The target was the MobA-like NTP transferase domain-containing protein from Selenomonas, possibly a single domain of it.

Target sequence: MTEDEFSALLLHSSERPEAREALAPYRVRNAILLAAGTGSRLAPLTDKTPKGLLRVRGERLVERQIRQLQAAGIDEIVLVVGHLKEQFAYLADEMGVHIVENPDYRVCNNTSSLYRVLDFLDNSYICSADNYFTENVFTPYVYRSYYAAVYSDVPTREYYLTTNGDGRITEVNIGGAHGWYMLGQVYWSRSFSSKFRALLREEYAEESVRQMLWEQFYMRHIEELALYQKSFSADVIHEFDTLADILAFDANFGA

Starting nanobody (VHH), numbered sequentially along the chain: QVQLQESGGGLVQPGGSLRLSCAASGDISGSMAIGWYRQSPGKQRELVATIETDGDLAHVYSVKGRFTISRENAKNAWYLQMNSLKPEDTGVYYCHAFLSVDSNSWGQGTQVTVSS

Co-folded model of the target and the binder:
């Protein structure tokens, strides 16, 4: 199916069962929320409260993401926990999420979190629990695998994207200015998910792989793993790594 | 509870400079962040500059390269040096200390007006 055919079917999906049937291969099945990290740059705040449960603009970060996913009709939500894992337990009963523990969170990077949930990967959103979306970026049907991107006019040390004419990411470079960089949610189609699962299972015994961000693992296999750039306004996607990031976004944080 | 007091605001021409000072009445050495916010007419209060526990200069957006935050531990004070001032820098400037989630201190605010 072409992207134009997908877009045309999508316009009629609420009213036409045959359009929904044709769109079925593009239906988002679930979301994986990565919440295992220590958030060490937010210490001592994160010594007592995991980053995903910090209240920003009146909402716990992970609760806002869960509500946005559910509003998009995505009900299978898998939360990967590690640091202060007991504090997330209420989400299973109160919001219906599946909690999966990553016991290696202190000594491995987030490839270890994805390793624990490989069998859930199938038309999946992947999100970090430290992201805040000012509008709902999740959709019930997605045409192809993508990484959300925002534009920067100033120098940053983010992961900058080079794309081909079809929008496929062909190169990723750390650092740049005046370019699109990785920030926000990711979508993995069934095809991408199957390839990623096979590659990670094969290579996970390597210590260096367990020390990678999944983005670094993807970059190692960029010829086999296709992600497309999906552009967003910088006002839509916020990431909180430091207290200054939070204070710049929410002047009333902690009040 | 720590009390904060700003000084150094005023009227200045475009291109001019001002230095804001924040004096704290108590020990702020354990603060996770100290900083400056501003509230422009008709807008919400926004972060201008901050110093975090490790001493790193924090997120400073439209003022980068023009404003500099600094700290003087011996005087229990911190400062905002504002150079190359523009009319859009007009507003009320507040100092702030983030000691913990339960313990935040704000100053009363000082007016900065940049007018040709």
């Amino acid at each position: 199916m072409t992207e134009d055919e997908f877009s045309a079917l999508l316009l009629h999906s609420s009213e036409r069962p045959e359009a929904r049937e044709a769109l079925a291969p593009y239906r988002v099945r679930n979301a994986i929320l990565l919440a295992a990290g220590t958030g060490s740059r937010l210490a001592p705040l994160t010594d007592k409260t995991p980053k995903g449960l910090l209240r920003v603009r009146g909402e716990r970060l992970v609760e806002r993401q869960i509500r946005q996913l559910q509003a998009a009709g995505i009900d299978e939500i898998v939360l990967v926990v590690g640091h202060l894992k007991e504090q997330f337990a209420y989400l299973a009963d109160e919001m219906g999420v599946h909690i999966v523990e990553n016991p290696d969170y202190r000594v491995c990077n987030n490839t270890s979190s994805l390793y624990r949930v490989l069998d859930f990967l199938d038309n999946s959103y992947i999100c970090s629990a430290d992201n805040y979306f000012t509008e709902n970026v999740f959709t019930p049907y997605v045409y192809r695998s993508y990484y959300a991107a925002v534009y920067s006019d100033v120098p940053t040390r983010e992961y900058y994207l080079t794309t081909n004419g079809d929008g496929r990411i062909t190169e990723v470079n750390i650092g740049g200015a005046h370019g699109w960089y990785m920030l926000g949610q990711v979508y993995w189609s069934r095809s991408f998910s199957s390839k990623f699962r096979a590659l990670l299972r094969e290579e996970y015994a390597e210590e260096s792989v367990r020390q990678m961000l999944w983005e670094q693992f993807y970059m190692r296999h960029i010829e086999e793993l296709a992600l497309y750039q999906k552009s967003f306004s910088a006002d839509v996607i916020h990431e909180f790594d430091t207290l200054a990031d939070i204070l710049a976004f929410d002047a009333n944080f902690g009040a | 509870q720590v009390q904060l007091q700003e000084s150094g605001g005023g009227l200045v021409q475009p291109g001019g400079s001002l230095r804001l000072s924040c004096a704290a009445s108590g020990d702020i050495s354990g603060s996770m962040a100290i900083g400056w916010y501003r509230q422009s007419p008709g807008k919400q209060r926004e972060l201008v500059a901050t110093i975090e526990t490790d001493g790193d200069l924090a997120h400073v957006y439209s003022v980068k390269g023009r404003f500099t935050i600094s700290r003087e531990n011996a005087k229990n004070a911190w400062y905002l040096q504002m150079n190359s001032l523009k009319p859009e820098d007009t507003g009320v400037y507040y100092c702030h200390a983030f000691l913990s989630v339960d313990s935040n201190s704000w100053g009363q605010g000082t007016q900065v007006t940049v007018s040709s």

All structures and effects on binding described here came from computation, and none was measured in an experiment.

## Variant 1: T50Q

T50Q, in CDR2, made a far poorer predicted binder than the starting design, which served as the first reference. Thr50 had rested against Ala244 in a target helix, whereas with glutamine the nanobody could not be placed reliably. The longer polar side chain may have fitted badly against this small nonpolar residue.

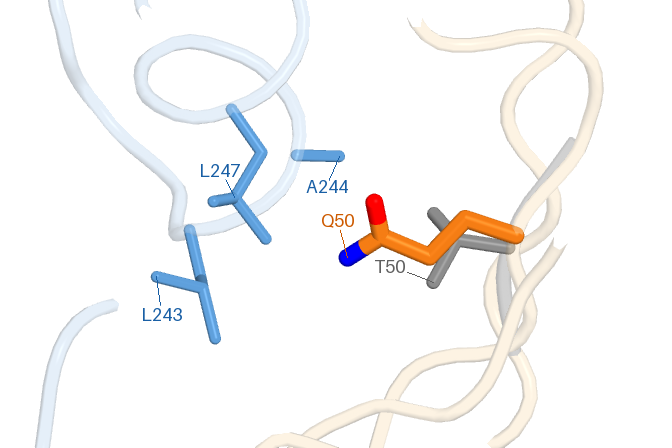
T50Q beside target Leu243, Ala244 and Leu247, with the old side chain gray, the new one orange and the target's residues blue. Only one of the repeated predictions is pictured each time, with dashes for its possible hydrogen bonds; a bond that most other predictions lack is treated as absent in the text.

## Variant 2: E52I

With E52I in CDR2, predicted binding was essentially unchanged. Glu52 had touched target Ala244 and hydrogen-bonded to its backbone. Ile52 gave up that bond but lay against both Leu243 and Ala244, while the binder's Phe98 lost contact with target Leu247. The gains and losses apparently balanced, and the reference kept its glutamate.

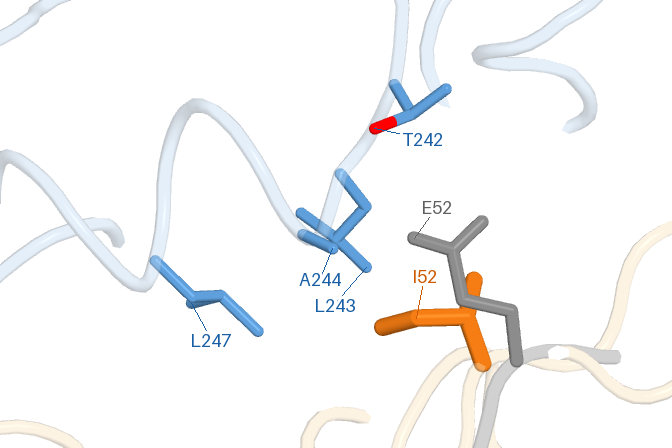
E52I with target Thr242, Leu243, Ala244 and Leu247.

## Variant 3: M32W

The CDR1 replacement M32W gave a much poorer predicted binder and was dropped. Met32 had fitted against a nonpolar patch formed by the target's Pro44, Leu45 and Leu243. With tryptophan, no dependable binding arrangement emerged. Its broad, rigid ring was probably too bulky for a place that flexible methionine could occupy.

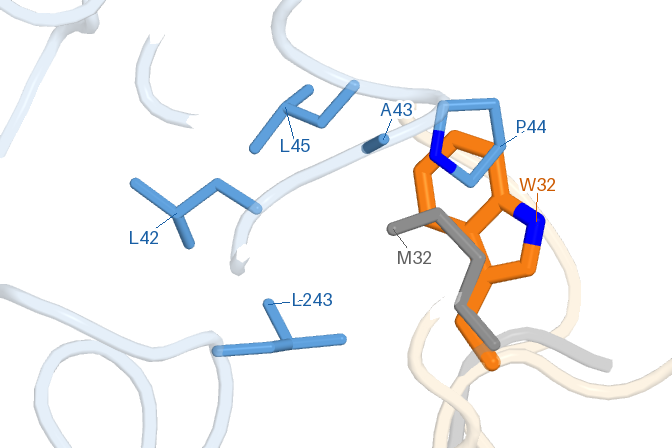
M32W with target Leu42, Ala43, Pro44, Leu45 and Leu243.

## Variant 4: A33W, T50I, E52Y, F98G

Together, A33W, T50I, E52Y and F98G produced a far poorer predicted binder, and the set was discarded. In the reference, Ala33 of CDR1 had grazed target Leu243 and Leu247, and Thr50 and Glu52 had met Ala244. Phe98 of CDR3 had contacted Leu45, Leu243, Leu247 and Phe253.

The variant's position on the target was uncertain. Crowding at position 33 and removal of the ring at 98 were plausible causes, but no single replacement could be blamed.

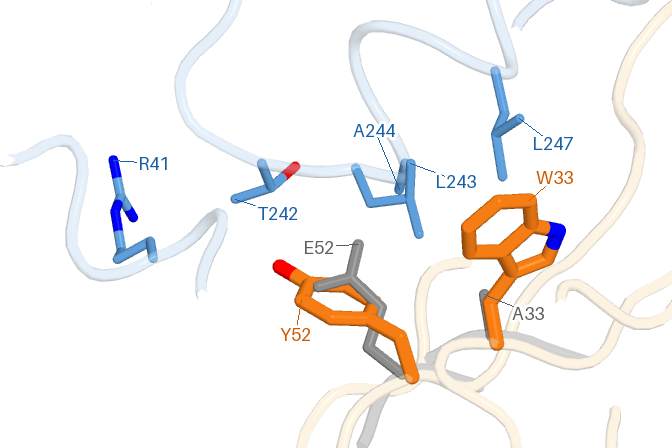
E52Y and A33W, laid onto the earlier design's pose, with target Arg41, Thr242, Leu243, Ala244 and Leu247.

## Variant 5: A33P

A33P also left the nanobody a much poorer predicted binder, so alanine stayed. Ala33 had only brushed target Leu243 and Leu247, yet the proline variant had no well-defined placement. Such light contacts did not explain so large a loss. Proline restricts the backbone and lacks an amide hydrogen, so it may have disturbed the end of CDR1.

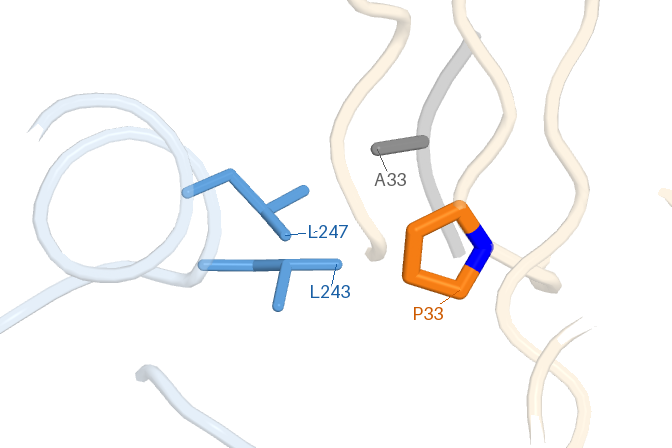
A33P with target Leu243 and Leu247.

## Variant 6: F98N

A far poorer predicted binder resulted from F98N, which was not kept. The Phe98 ring had joined CDR3 to target Leu45, Leu243, Leu247 and Phe253, and with asparagine the complex could not be modelled reliably. A short polar amide was probably an inadequate cover for this hydrophobic cluster.

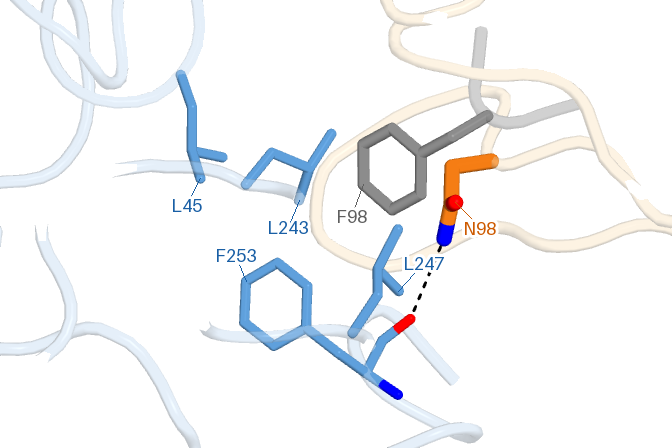
F98N with target Leu45, Leu243, Leu247 and Phe253.

## Variant 7: A33R

The A33R variant was a much poorer predicted binder than the reference, still the starting design. Alanine's light touch on target Leu243 and Leu247 gave way to an uncertain complex. A long, charged side chain would suit these leucines badly. Alongside the tryptophan and proline variants, this suggested that position 33 needed a small residue with an ordinary backbone.

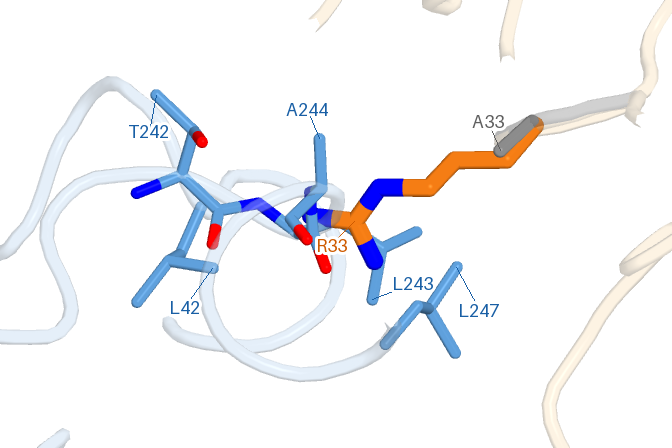
A33R, laid onto the earlier design's pose, with target Leu42, Thr242, Leu243, Ala244 and Leu247.

## Variant 8: T50P

T50P made a poorer predicted binder, though less severely so than T50Q, and threonine was retained. Pro50 did not maintain threonine's contact with target Ala244, while the binder's Ala33 settled against Leu243. Threonine seemed to offer a fit that neither the constrained proline nor the longer glutamine could match.

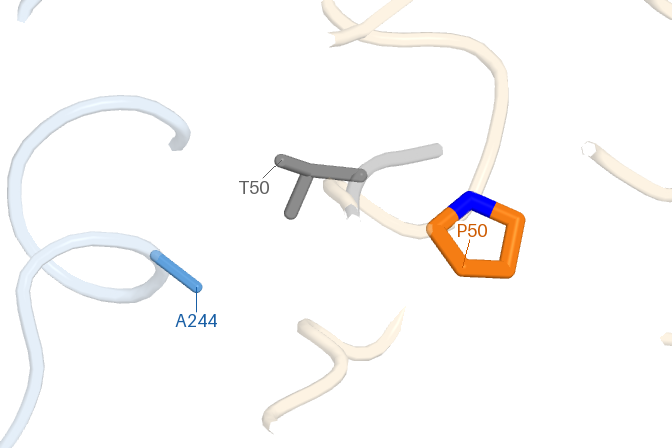
T50P with target Ala244.

## Variant 9: N104V

N104V, in CDR3, yielded a far better predicted binder and became the new reference. Asn104 had only skimmed Phe253 and Gly254 in the target's C-terminal loop, whereas Val104 sat against Gly254. Glycine leaves its backbone exposed, which may have suited a compact nonpolar neighbour.

Elsewhere in the binder, framework Tyr37 gained a hydrogen bond to the backbone of target Leu247, and His96 came against that leucine as Phe98 left it. The benefit may therefore have come partly from a wider resettling of the interface.

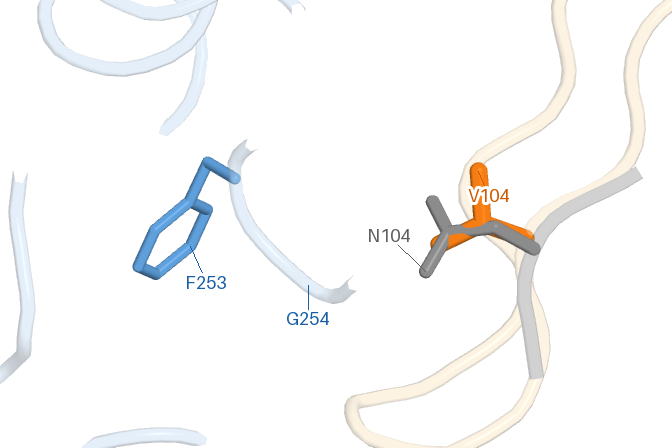
N104V with target Phe253 and Gly254.

## Variant 10: D102G

Adding D102G in CDR3 gave a better predicted binder, and it joined Val104 in the reference. Asp102 had made no lasting contact with the target, but the backbone of Gly102 hydrogen-bonded to that of target Gly254. Glycine's flexibility and lack of a side chain probably let the two loops approach closely.

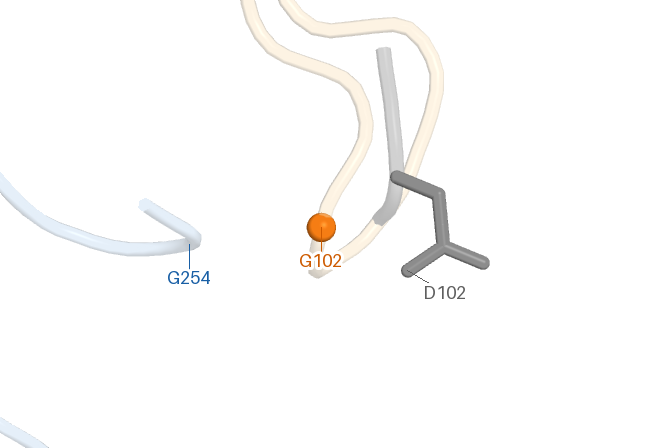
D102G with target Gly254.

## Variant 11: G102E

With G102E, the nanobody was a poorer predicted binder, so glycine remained. The backbone bond to target Gly254 disappeared, and Glu102, like the earlier aspartate, found no stable partner. The binder's Glu52 also lost a hydrogen bond that it had by then formed with the Leu243 backbone, while framework Tyr61 picked up target Val154. The result supported the idea that a side chain at 102 hindered backbone pairing.

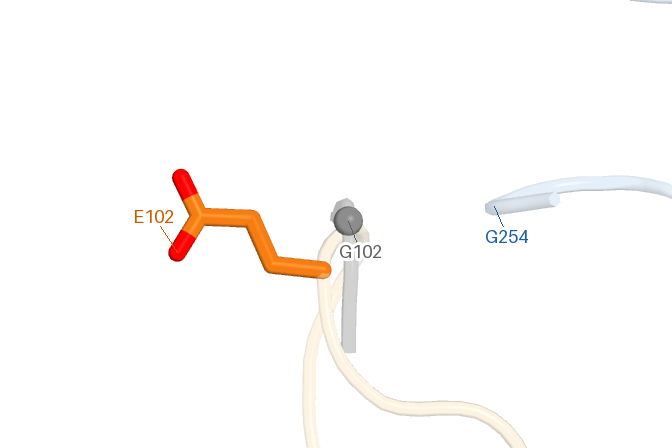
G102E with target Gly254.

## Variant 12: E52V, A58L, F98M, G102H

The combination of E52V, A58L, F98M and G102H was a poorer predicted binder and was set aside. Val52 still touched target Leu243 and Ala244 but lacked glutamate's hydrogen bonds to their backbones. Position 58 in CDR2 had no consistent target contact as either alanine or leucine.

Met98 kept Leu243 and Phe253 but lost phenylalanine's contacts with Leu45 and Gly254, although the binder's Val101 now met Leu45. His102 lost the backbone bond to Gly254. That echoed G102E, but the individual contributions could not be separated.

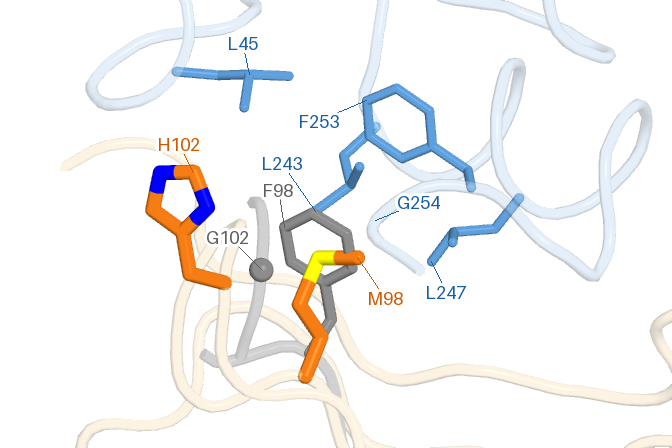
F98M and G102H with target Leu45, Leu243, Leu247, Phe253 and Gly254.

## Variant 13: S31A, M32L, E52Y, D54E

S31A, M32L, E52Y and D54E together made a better predicted binder, and all were carried into the reference. In CDR1, position 31 had no persistent target contact before or after, and Leu32 kept Pro44 while giving up methionine's contacts with Leu45 and Leu243.

In CDR2, Tyr52 exchanged glutamate's hydrogen bonds for packing across target Thr242, Leu243 and Ala244. Asp54 had lacked a partner, but the longer Glu54 lay against target Arg41 and formed a salt bridge with it. The binder's Gly55 gained a backbone-to-backbone hydrogen bond with Ala43, and Tyr61 met Ala244, while Phe98 lost Leu45 and Gly254. The added CDR2 contacts offered a plausible explanation, though no replacement was tested alone.

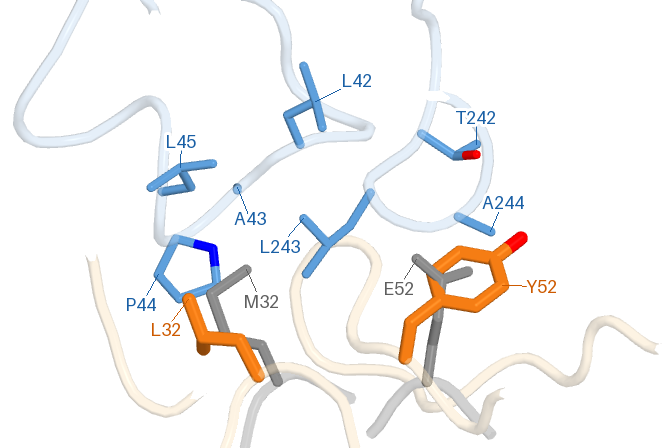
E52Y and M32L with target Leu42, Ala43, Pro44, Leu45, Thr242, Leu243 and Ala244.

## Variant 14: L32S, A33M, G55L, S100Y

Combining L32S, A33M, G55L and S100Y gave a far poorer predicted binder, leaving the reference unchanged. Ser32 lost leucine's contact with target Pro44 and only grazed Leu243. Met33 extended alanine's contact with Leu243 to Ala244 and Leu247. Leu55 lost the backbone bond to Ala43, and position 100 in CDR3 only brushed Gly254 as either serine or tyrosine.

The binder's Tyr52 gained hydrogen bonds to Thr242 and the Ala244 backbone but left Leu243, and Phe98 regained Leu247. Glu54 lost Arg41 altogether, including the salt bridge. Releasing the target's Arg41 to Pro44 stretch probably outweighed the new contacts, although the responsible replacement was not isolated.

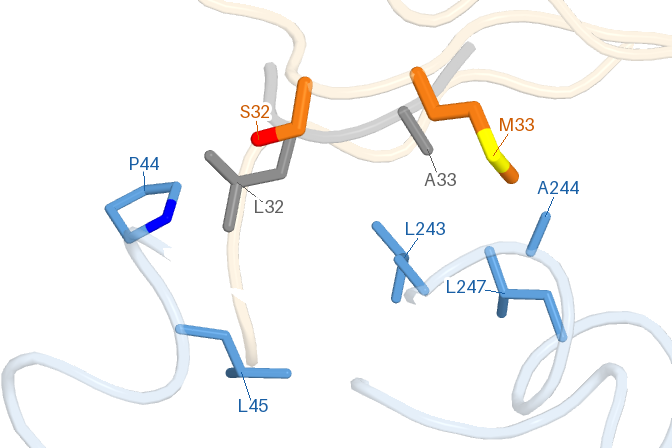
A33M and L32S with target Pro44, Leu45, Leu243, Ala244 and Leu247.

## The final design

Variant 13 was the best overall, carrying S31A, M32L, E52Y, D54E, D102G and N104V. It was a far better predicted binder than the starting design, with a confidently modelled interface.

Final sequence: QVQLQESGGGLVQPGGSLRLSCAASGDISGALAIGWYRQSPGKQRELVATIYTEGDLAHVYSVKGRFTISRENAKNAWYLQMNSLKPEDTGVYYCHAFLSVGSVSWGQGTQVTVSS

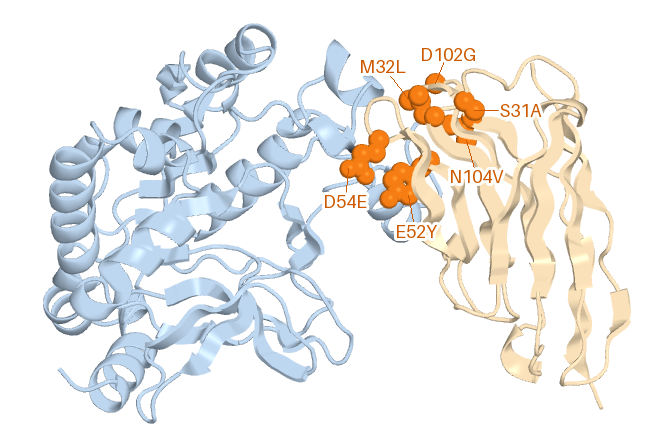
The whole final complex, with the target pale blue, the binder pale orange and the side chains that differ from the start as orange spheres.

## What the target wanted from a binder

The predictions favored close, largely nonpolar packing on the target helix bearing Leu243, Ala244, Leu247 and Ala248. The binder supplied a small Ala33, a compact Thr50, and the larger Leu47, Tyr52, Tyr61 and His96, with Tyr37 hydrogen-bonding to the Leu247 backbone.

Along the target's C-terminal loop, Tyr37 and Trp106 covered Ala251, and the aromatic Phe98 met Phe253. At target Gly254, the models preferred a small hydrophobic valine at binder position 104 and glycine at 102 for backbone pairing. These were the gains traced to single replacements.

Near target Arg41 to Pro44, the favored design offered a medium-sized hydrophobic residue at 32, an acid long enough to reach Arg41 at 54, and glycine at 55. Support for these choices, as for Tyr52, came from combined replacements.

The predictions argued against tryptophan at 32, proline or large side chains at 33, glutamine or proline at 50, a small polar residue at 98, and replacing the glycine at 102.